# Fitting a minibinder to an Enterococcus YwqH-like protein

The binder covers a long, mostly helical surface on a YwqH-like family protein from Enterococcus. Nonpolar side chains run along this surface, with charged ones at its borders. The binder, a 90-residue miniprotein, meets it with two helices and nearby loops. All structures and binding effects here come from computation, and none is a laboratory measurement.

Target sequence, possibly a single domain of the protein: MVELGMAEERAKAAKDAAKAQQRAVIVSQLNMTRASLTTLSIKKIELEEKIQKITTALTNIESAKSDFDTGKTSLDDVTIEAESWKGQNATKANTELGQMKTSVQSIGTKIGDAIDTIQDDKTRLERDLERLEAEIAAKNGQVTNLIAQLNSL

Starting binder sequence: DDDDDWEDRIKDQLKDIVREARYALKKYPDIMLRQVENDGDDDDEDDDEKKKKKKKKLVRKIRDVALEAADKMVKAVDDDDDDDDDDDDD

Structure prediction before any mutation:
Amino acid sequence: MVELGMAEERAKAAKDAAKAQQRAVIVSQLNMTRASLTTLSIKKIELEEKIQKITTALTNIESAKSDFDTGKTSLDDVTIEAESWKGQNATKANTELGQMKTSVQSIGTKIGDAIDTIQDDKTRLERDLERLEAEIAAKNGQVTNLIAQLNSL
Amino acid sequence: DDDDDWEDRIKDQLKDIVREARYALKKYPDIMLRQVENDGDDDDEDDDEKKKKKKKKLVRKIRDVALEAADKMVKAVDDDDDDDDDDDDD
């Protein structure tokens, strides 16, 4: 009888020690998860700032391309009419005008290609932000789970 | 820093494009103006000087229109901010 009571008290003490150790492990995991969340939150702010910068740059470049295209259209409308200027030098001037128009068209295309590249970079950064937000959500779920484990001890 | 490569790459690419634009928009009108100056084989006097003036004005207008468009592109790439606005007034 007394020996059974002593064994029962030792078993209770062992259970209490195991719960205390289990609680310490969960608190350690919670602290590590919260530290990771702090790091990820900083990265999210930095990524959001990059996306804002690229969005502003894209808006400005698109506006500048529109102005360039207006100038290109004005240039395309210019002609050297035969009644105004004839001869060998007029032929050479018309050749140079044509080459200038071709160069302006090529430059406009290159600006368009640069805009497309910037758009692709923006899309990639937006996908990176989505992935980062998913990771943050998963870490928050881990915190919730760890708190629930603590409460069930 | 790996994260800032897009900004520098894009800025350099656009600067190269603007540089190419300014070169072409100067080169071809300068050649065309030389063709106007070389167009002196004609023996007519007063009408030729008026016609030459009109040709020069046309070429200069072409240059000015295209250069203004290219200059707007330069402004979009370069910040023309007032760095002097950052000084602390006493």
């Amino acid at each position: 009888m007394v020996e059974l009571g002593m064994a029962e008290e030792r078993a209770k003490a062992a259970k209490d020690a195991a719960k205390a150790q289990q609680r310490a492990v969960i608190v350690s995991q919670l602290n590590m998860t919260r530290a990771s969340l702090t790091t990820l939150s900083i990265k999210k702010i930095e990524l959001e700032e990059k996306i804002q910068k690229i969005t502003t740059a894209l808006t400005n470049i698109e506006s500048a391309k529109s102005d360039f295209d207006t100038g290109k259209t004005s240039l395309d409308d210019v002609t050297i009419e035969a009644e105004s200027w004839k001869g060998q030098n007029a032929t050479k001037a018309n050749t140079e005008l044509g080459q200038m128009k071709t160069s302006v068209q090529s430059i406009g295309t290159k600006i368009g290609d640069a805009i497309d590249t910037i758009q692709d970079d923006k899309t990639r950064l937006e996908r990176d932000l989505e992935r980062l937000e998913a990771e943050i959500a998963a870490k928050n779920g881990q915190v919730t789970n760890l708190i629930a484990q603590l409460n069930s001890l | 820093d790996d994260d800032d490569d897009w900004e520098d790459r894009i800025k350099d690419q656009l600067k190269d494009i603007v540089r190419e634009a300014r070169y072409a928009l100067k080169k071809y009108p300068d050649i065309m103006l030389r063709q106007v100056e070389n167009d002196g084989d004609d023996d007519d006097e007063d009408d030729d000087e008026k016609k030459k003036k009109k040709k020069k004005k046309l070429v200069r207008k072409i240059r000015d229109v295209a250069l203004e468009a290219a200059d707007k592109m330069v402004k979009a790439v370069d910040d023309d901010d007032d760095d002097d606005d950052d000084d602390d007034d006493d």

Each design is made from the baseline, the best design so far, and compared with it. Substitutions are always in the binder, and the residues they contact belong to the target.

## The middle of helix 2 and the end of helix 1

Is predicted binding lost on changing glutamate 68 to serine?

Result: No, it's gained. Neither side chain at this helix 2 position keeps steady contact with the target. Elsewhere, binder Asp3 now rests on Leu125 and binder Ile10 on Thr117. Removing a charge from a very acidic binder may help indirectly, but the local contacts offer no explanation. Ser68 enters the baseline.

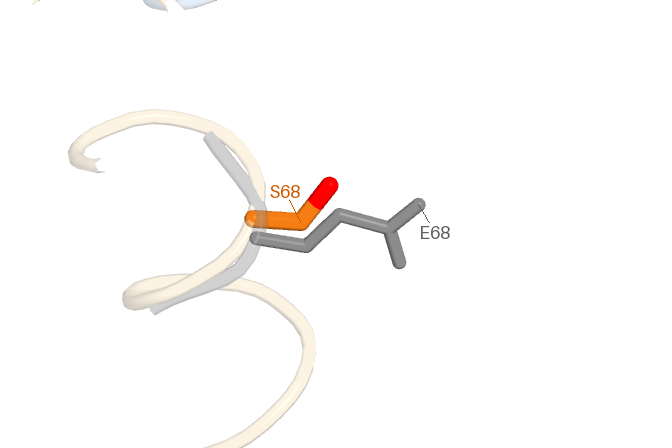
Glutamate 68 to serine, with the old side chain gray and the new one orange; target residues, blue in these close-ups, are too distant to appear here. In every panel, a dashed line is a polar contact in that particular model; a bond that most other predictions lack is treated as absent in the text.

Is modelled binding impaired by changing methionine 32 to leucine?

Result: Yes, severely. Met32, in helix 1, lies against the target's Ala93 and Leu97. With leucine, the binder has no reliable placement. Leucine is also nonpolar, but shorter and branched, so it may fit less easily in this baseline. Met32 stays.

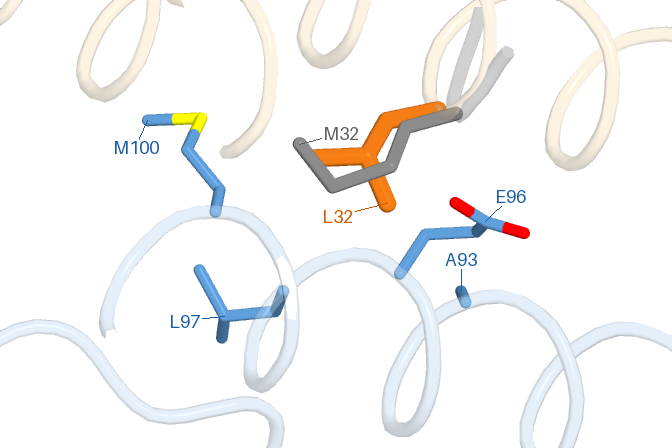
Methionine 32 to leucine, beside target Ala93, Glu96, Leu97 and Met100.

Is changing alanine 69 to glycine enhancing, neutral or detrimental for predicted affinity?

Result: Roughly neutral. Ala69, in helix 2, rests on the target's Phe68, whereas glycine only brushes Ala64 and Asp67. Binder Ile10 also leaves Thr117. The alanine's methyl group apparently contributes little, and the baseline is unchanged.

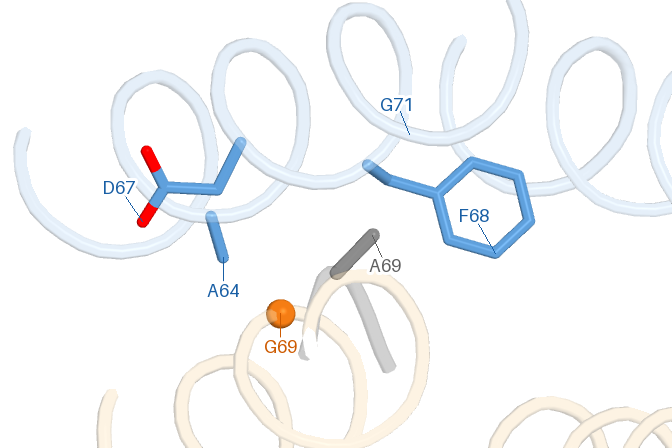
Alanine 69 to glycine, near target Ala64, Asp67, Phe68 and Gly71.

Is computed binding lost on changing methionine 32 to arginine?

Result: Yes, it declines sharply. Where methionine meets Ala93 and Leu97, arginine leaves the complex without a dependable arrangement. It has ample length, but would probably bring a charge against nonpolar surface. The substitution is dropped.

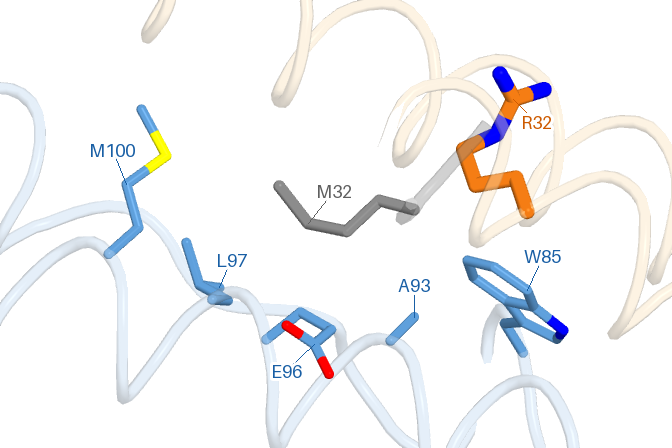
Methionine 32 to arginine, overlaid on the earlier pose near target Ala93, Glu96 and Leu97.

## The binder's loops and the target from Leu75 to Met100

Is predicted binding impaired by changing aspartate 4 to glutamate, glutamine 35 to leucine and isoleucine 62 to proline together?

Result: Not at all; it's enhanced. In the opening loop, Asp4 grazes the target's Lys50, while Glu4 has no steady partner. In helix 1, Leu35 keeps the glutamine's contacts with Asn89, Lys92 and Ala93, gives up Trp85, and adds a backbone hydrogen bond to Asn89. In helix 2, Ile62 lies on Val78, Leu97 and Met100, whereas the compact proline sits on Leu75 and Val78.

Both helix positions may settle better against the target, although proline often strains a helix. No single substitution can take the credit, and all three enter the baseline.

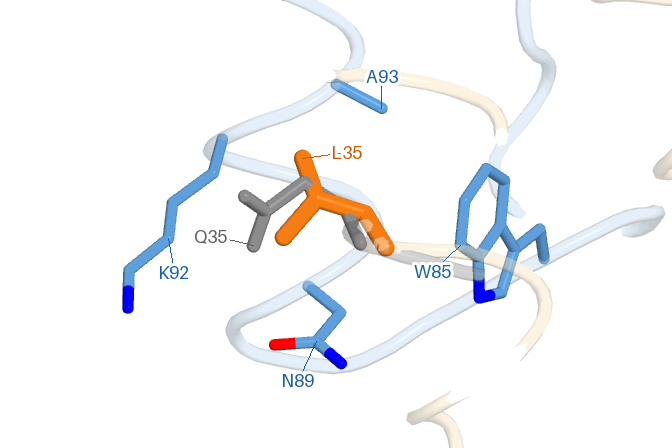
Glutamine 35 to leucine, among target Trp85, Asn89, Lys92 and Ala93.

How does changing glutamate 7 to tyrosine, proline 29 to valine and aspartate 39 to glutamate affect modelled affinity: is it enhancing, neutral or detrimental?

Result: Strongly detrimental. In helix 1 of the baseline, Glu7 forms a salt bridge with Lys53 and Pro29 rests on Met100. Asp39, in the following loop, lies against Trp85 and hydrogen-bonds to it. The new design cannot be placed with confidence. Tyrosine lacks the charge for the bridge, and a longer acid could misalign the hydrogen bond, but the causes cannot be separated. None is kept.

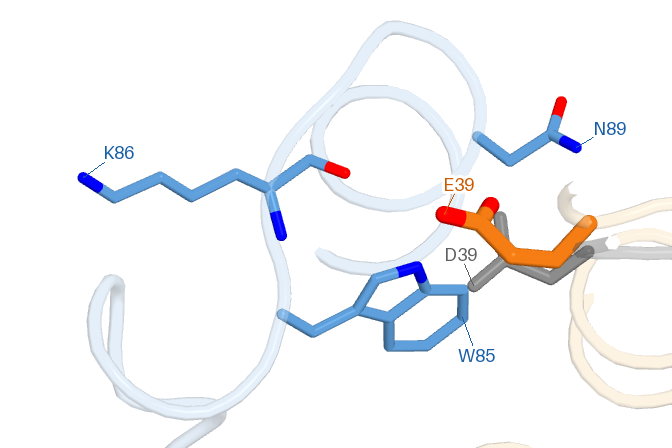
Aspartate 39 to glutamate, near target Trp85, Lys86 and Asn89.

Is predicted binding lost on changing aspartate 2 to asparagine, tyrosine 28 to glutamine and methionine 32 to leucine?

Result: Yes, it falls steeply. Loop position 2 has no lasting contact either way. In helix 1, Tyr28 spreads across Glu96, Gln99 and Met100, while glutamine only skims these and Ser103. Leu32 keeps Ala93 and Glu96 but trades Leu97 for Met100. Loosening two nearby contacts could be the cause, though their shares are unknown. The baseline stands.

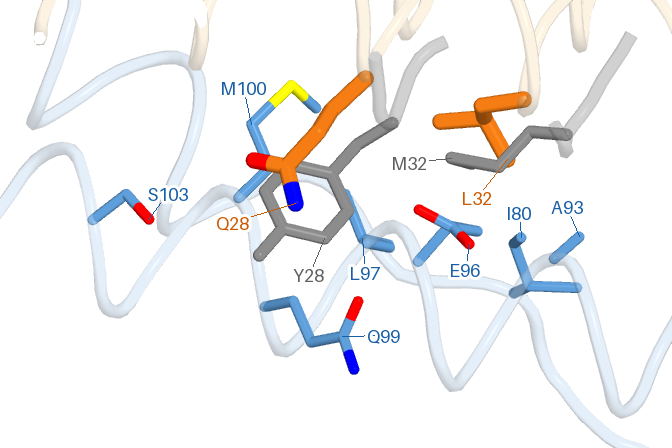
Methionine 32 to leucine and tyrosine 28 to glutamine, facing target Ala93, Glu96, Leu97, Gln99 and Met100.

Is computed binding impaired by changing methionine 32 to glycine?

Result: Yes, badly. Methionine covers Ala93, Glu96 and Leu97, and without it no trustworthy pose emerges. Glycine has no side chain to fill that space and may also loosen the helix. Met32 remains.

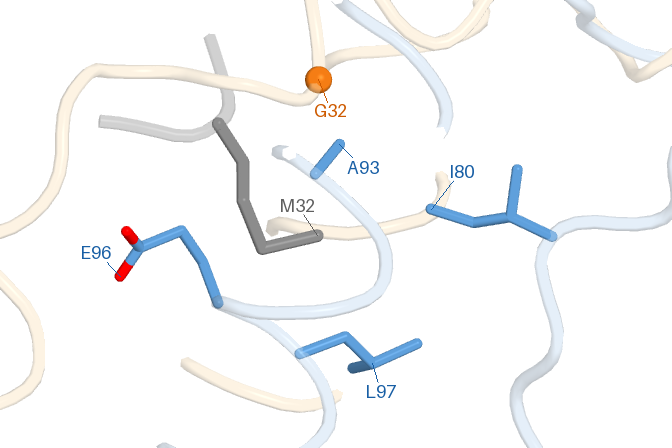
Methionine 32 to glycine, overlaid on the earlier pose near target Ile80, Ala93, Glu96 and Leu97.

## Helix 2 along the target's Ile61 to Gly71

Would you class alanine 69 to isoleucine as enhancing, neutral or detrimental for predicted affinity?

Result: Enhancing. Isoleucine keeps the contact with Phe68 and extends to Gly71, which binder Val65 vacates. Elsewhere, binder Leu25 gains Met100, Leu58 gains Ser84, and Lys61 gains Val78. A target glycine leaves room on a helix surface, and isoleucine plausibly fills space that both alanine and glycine leave open. Ile69 joins the baseline.

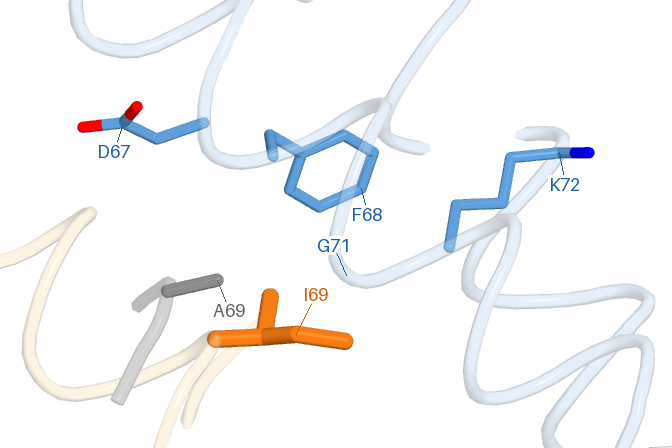
Alanine 69 to isoleucine, beside target Asp67, Phe68, Gly71 and Lys72.

Is modelled binding lost on changing alanine 76 to valine?

Result: No, it's gained. Ala76 rests on the target's Ala64, yet valine makes only light contact with Ile61 and Ala64, so local packing does not explain the gain. A small shift of helix 2 might: binder Lys75 forms a salt bridge with Asp67 and binder Val65 reaches Val78, though binder Leu58 leaves Ser84. Val76 is carried forward.

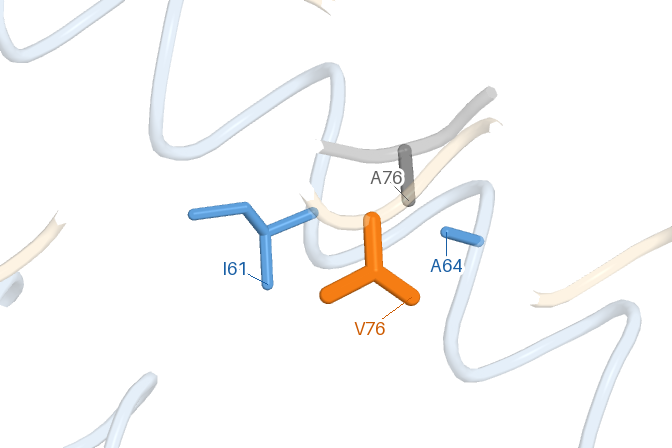
Alanine 76 to valine, near target Ile61 and Ala64.

## The later turns of helix 1 and the connecting loop

Is predicted binding impaired by changing tyrosine 28 to glutamine alone?

Result: Yes, impaired. Of the tyrosine's partners, Glu96, Gln99 and Met100, glutamine retains only Met100. Binder Arg9 also comes close to the like-charged target Arg124, and binder Val65 loses Val78, while binder Leu58 regains Ser84. A broad ring seems to cover this patch better than a slim polar chain. Tyr28 stays.

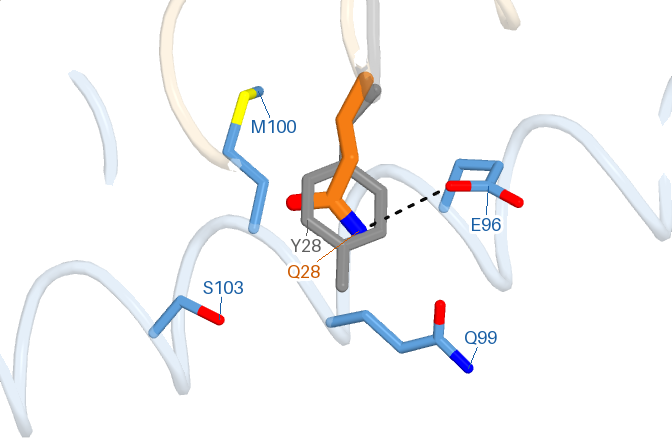
Tyrosine 28 to glutamine, facing target Glu96, Gln99, Met100 and Ser103.

For computed affinity, is isoleucine 31 to arginine enhancing, neutral or detrimental?

Result: About neutral. Both side chains lie against the target's Glu96, and arginine adds a salt bridge to it. Exposed charges are already well served by water, which may be why pairing them brings no clear benefit. The baseline keeps Ile31.

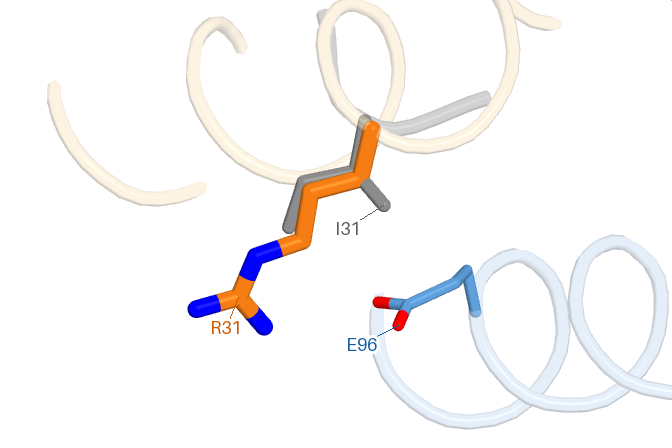
Isoleucine 31 to arginine, beside target Glu96.

Is predicted binding lost on changing aspartate 47 to proline?

Result: No, it's essentially preserved. This position, in the loop between the helices, has no steady target contact in either form. Binder Glu7 gains packing against Lys53, while binder Lys75 loses its bridge to Asp67. The loop appears to tolerate the stiffer residue, but it is not adopted.

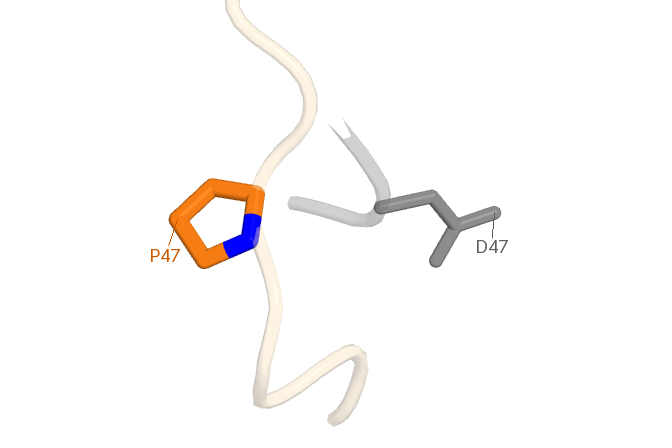
Aspartate 47 to proline, with the old binder overlaid on the new pose and no target residue near enough to draw.

Is modelled binding impaired by changing alanine 24 to isoleucine?

Result: No, it stays about level. Ala24 just reaches Met100 and Ser103, while isoleucine settles against Ser103 and Ile107. There seems to be room for a larger nonpolar group, but the added contact yields no clear gain. Ala24 remains.

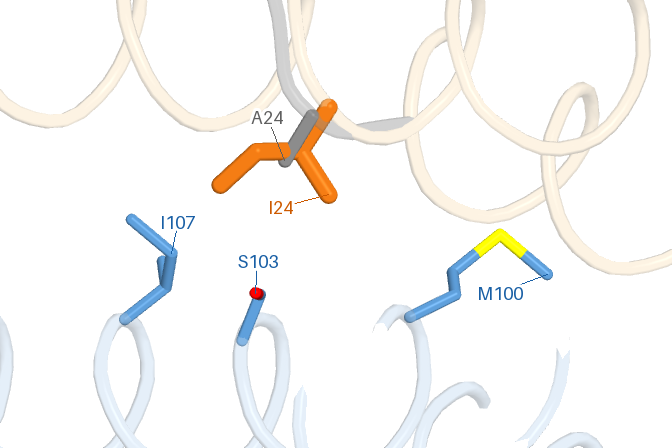
Alanine 24 to isoleucine, near target Met100, Ser103 and Ile107.

Is leucine 35 to alanine enhancing, neutral or detrimental for predicted affinity?

Result: Close to neutral. Alanine still touches Asn89 but loses Lys92, Ala93 and the backbone hydrogen bond. Binder Asp39 gains a hydrogen bond to Asn89, perhaps compensating, and binder Glu7 gains packing on Lys53. The leucine side chain therefore looks dispensable, although the baseline retains it.

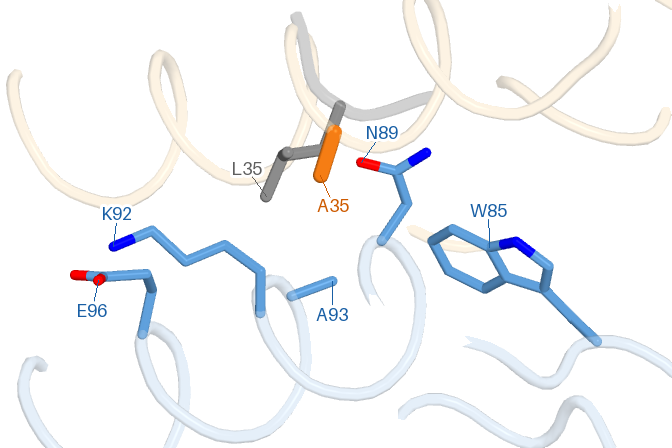
Leucine 35 to alanine, among target Trp85, Asn89, Lys92 and Ala93.

Is computed binding lost on changing methionine 32 to leucine in the present baseline?

Result: No, it's roughly preserved. Leucine holds Ala93 but not Leu97, and binder Ala66 loses Met100. The same substitution was very costly earlier, so the changes adopted since may make the interface less dependent on methionine's reach. A substitution's effect can depend on the rest of the binder. Met32 is retained.

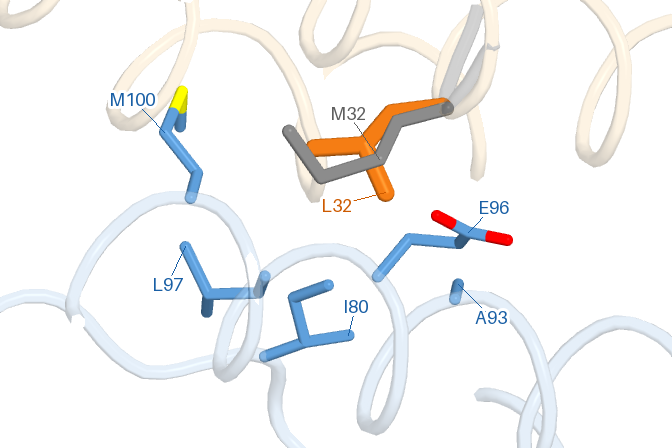
Methionine 32 to leucine, near target Ile80, Ala93, Leu97 and Met100.

## The early turns of helix 2

Is predicted binding impaired by changing alanine 66 to phenylalanine?

Result: Yes, heavily. Ala66 sits on Met100, whereas the ring reaches Phe68 and Val104. Binder Val65 loses Ser74 and Leu75, and binder Leu58 loses Trp85. New contacts from binder Glu7 to Lys53, Leu35 to Trp85 and Pro62 to Met100 do not make up for this. The bulky ring probably pushes helix 2 out of its seat, and Ala66 stays.

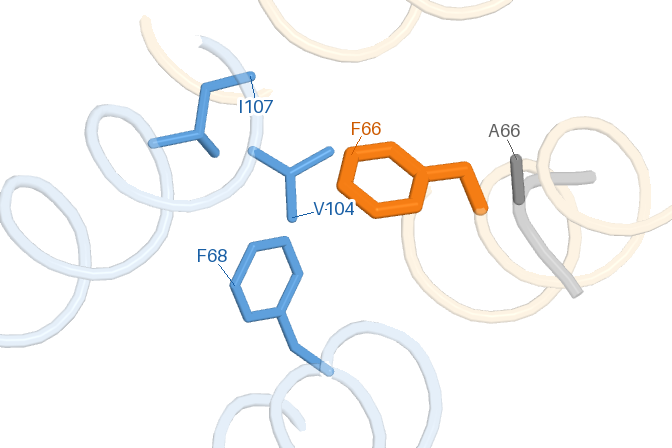
Alanine 66 to phenylalanine, with the old binder overlaid on the new pose near target Phe68, Val104 and Ile107.

How would you classify leucine 58 to arginine for modelled affinity: enhancing, neutral or detrimental?

Result: Highly detrimental. Both residues lie against the target's Trp85, so the contacts alone do not account for the drop. Arginine may be poorly hydrated in this nonpolar corner, or repelled by the binder's own run of lysines. Leu58 stays.

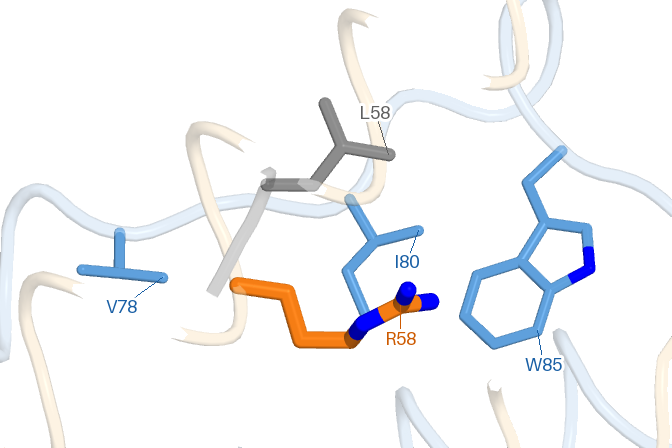
Leucine 58 to arginine, with the old binder overlaid on the new pose near target Val78, Ile80 and Trp85.

## The whole interface

The best design overall is the baseline reached with alanine 76 to valine. It carries Glu4, Leu35, Pro62, Ser68, Ile69 and Val76. Its predicted binding is far better than the starting design's, and its interface is modelled with confidence.

Final binder sequence: DDDEDWEDRIKDQLKDIVREARYALKKYPDIMLRLVENDGDDDDEDDDEKKKKKKKKLVRKPRDVALSIADKMVKVVDDDDDDDDDDDDD

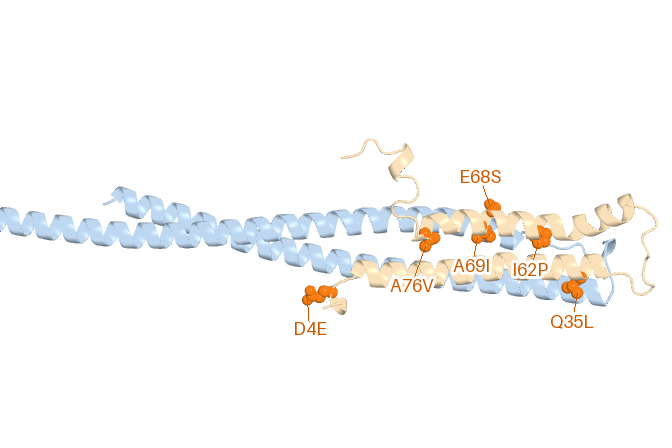
The final complex, with the target pale blue, the binder pale orange and side chains that differ from the start as orange spheres.

The predictions favor a long nonpolar seam with charge pairs at its edges. In helix 1, binder Trp6, Ile10, Leu14 and Ile17 cover target Ile54, Ile118, Ile61 and Ile111, though none was varied. At the borders, binder Glu7, Arg9, Glu20 and Lys75 pair with target Lys53, Asp121, Lys110 and Asp67, and binder Asp39 hydrogen-bonds to Trp85.

The clearest computed preferences are for a broad ring at binder position 28 over target Glu96 to Met100, and a long nonpolar chain at 32 against Ala93 and Leu97. In helix 2, the predictions favor leucine at 58 against Trp85, a small residue at 66 against Met100, and isoleucine at 69 against Phe68 and Gly71. Serine at 68 and valine at 76 also help, perhaps indirectly, while positions 24, 31, 35 and 47 tolerate the changes tried.

The predictions argue against arginine at 32 or 58, glycine at 32, glutamine at 28 and a bulky ring at 66. Leucine at 32 is a risk, tolerated only in the final baseline.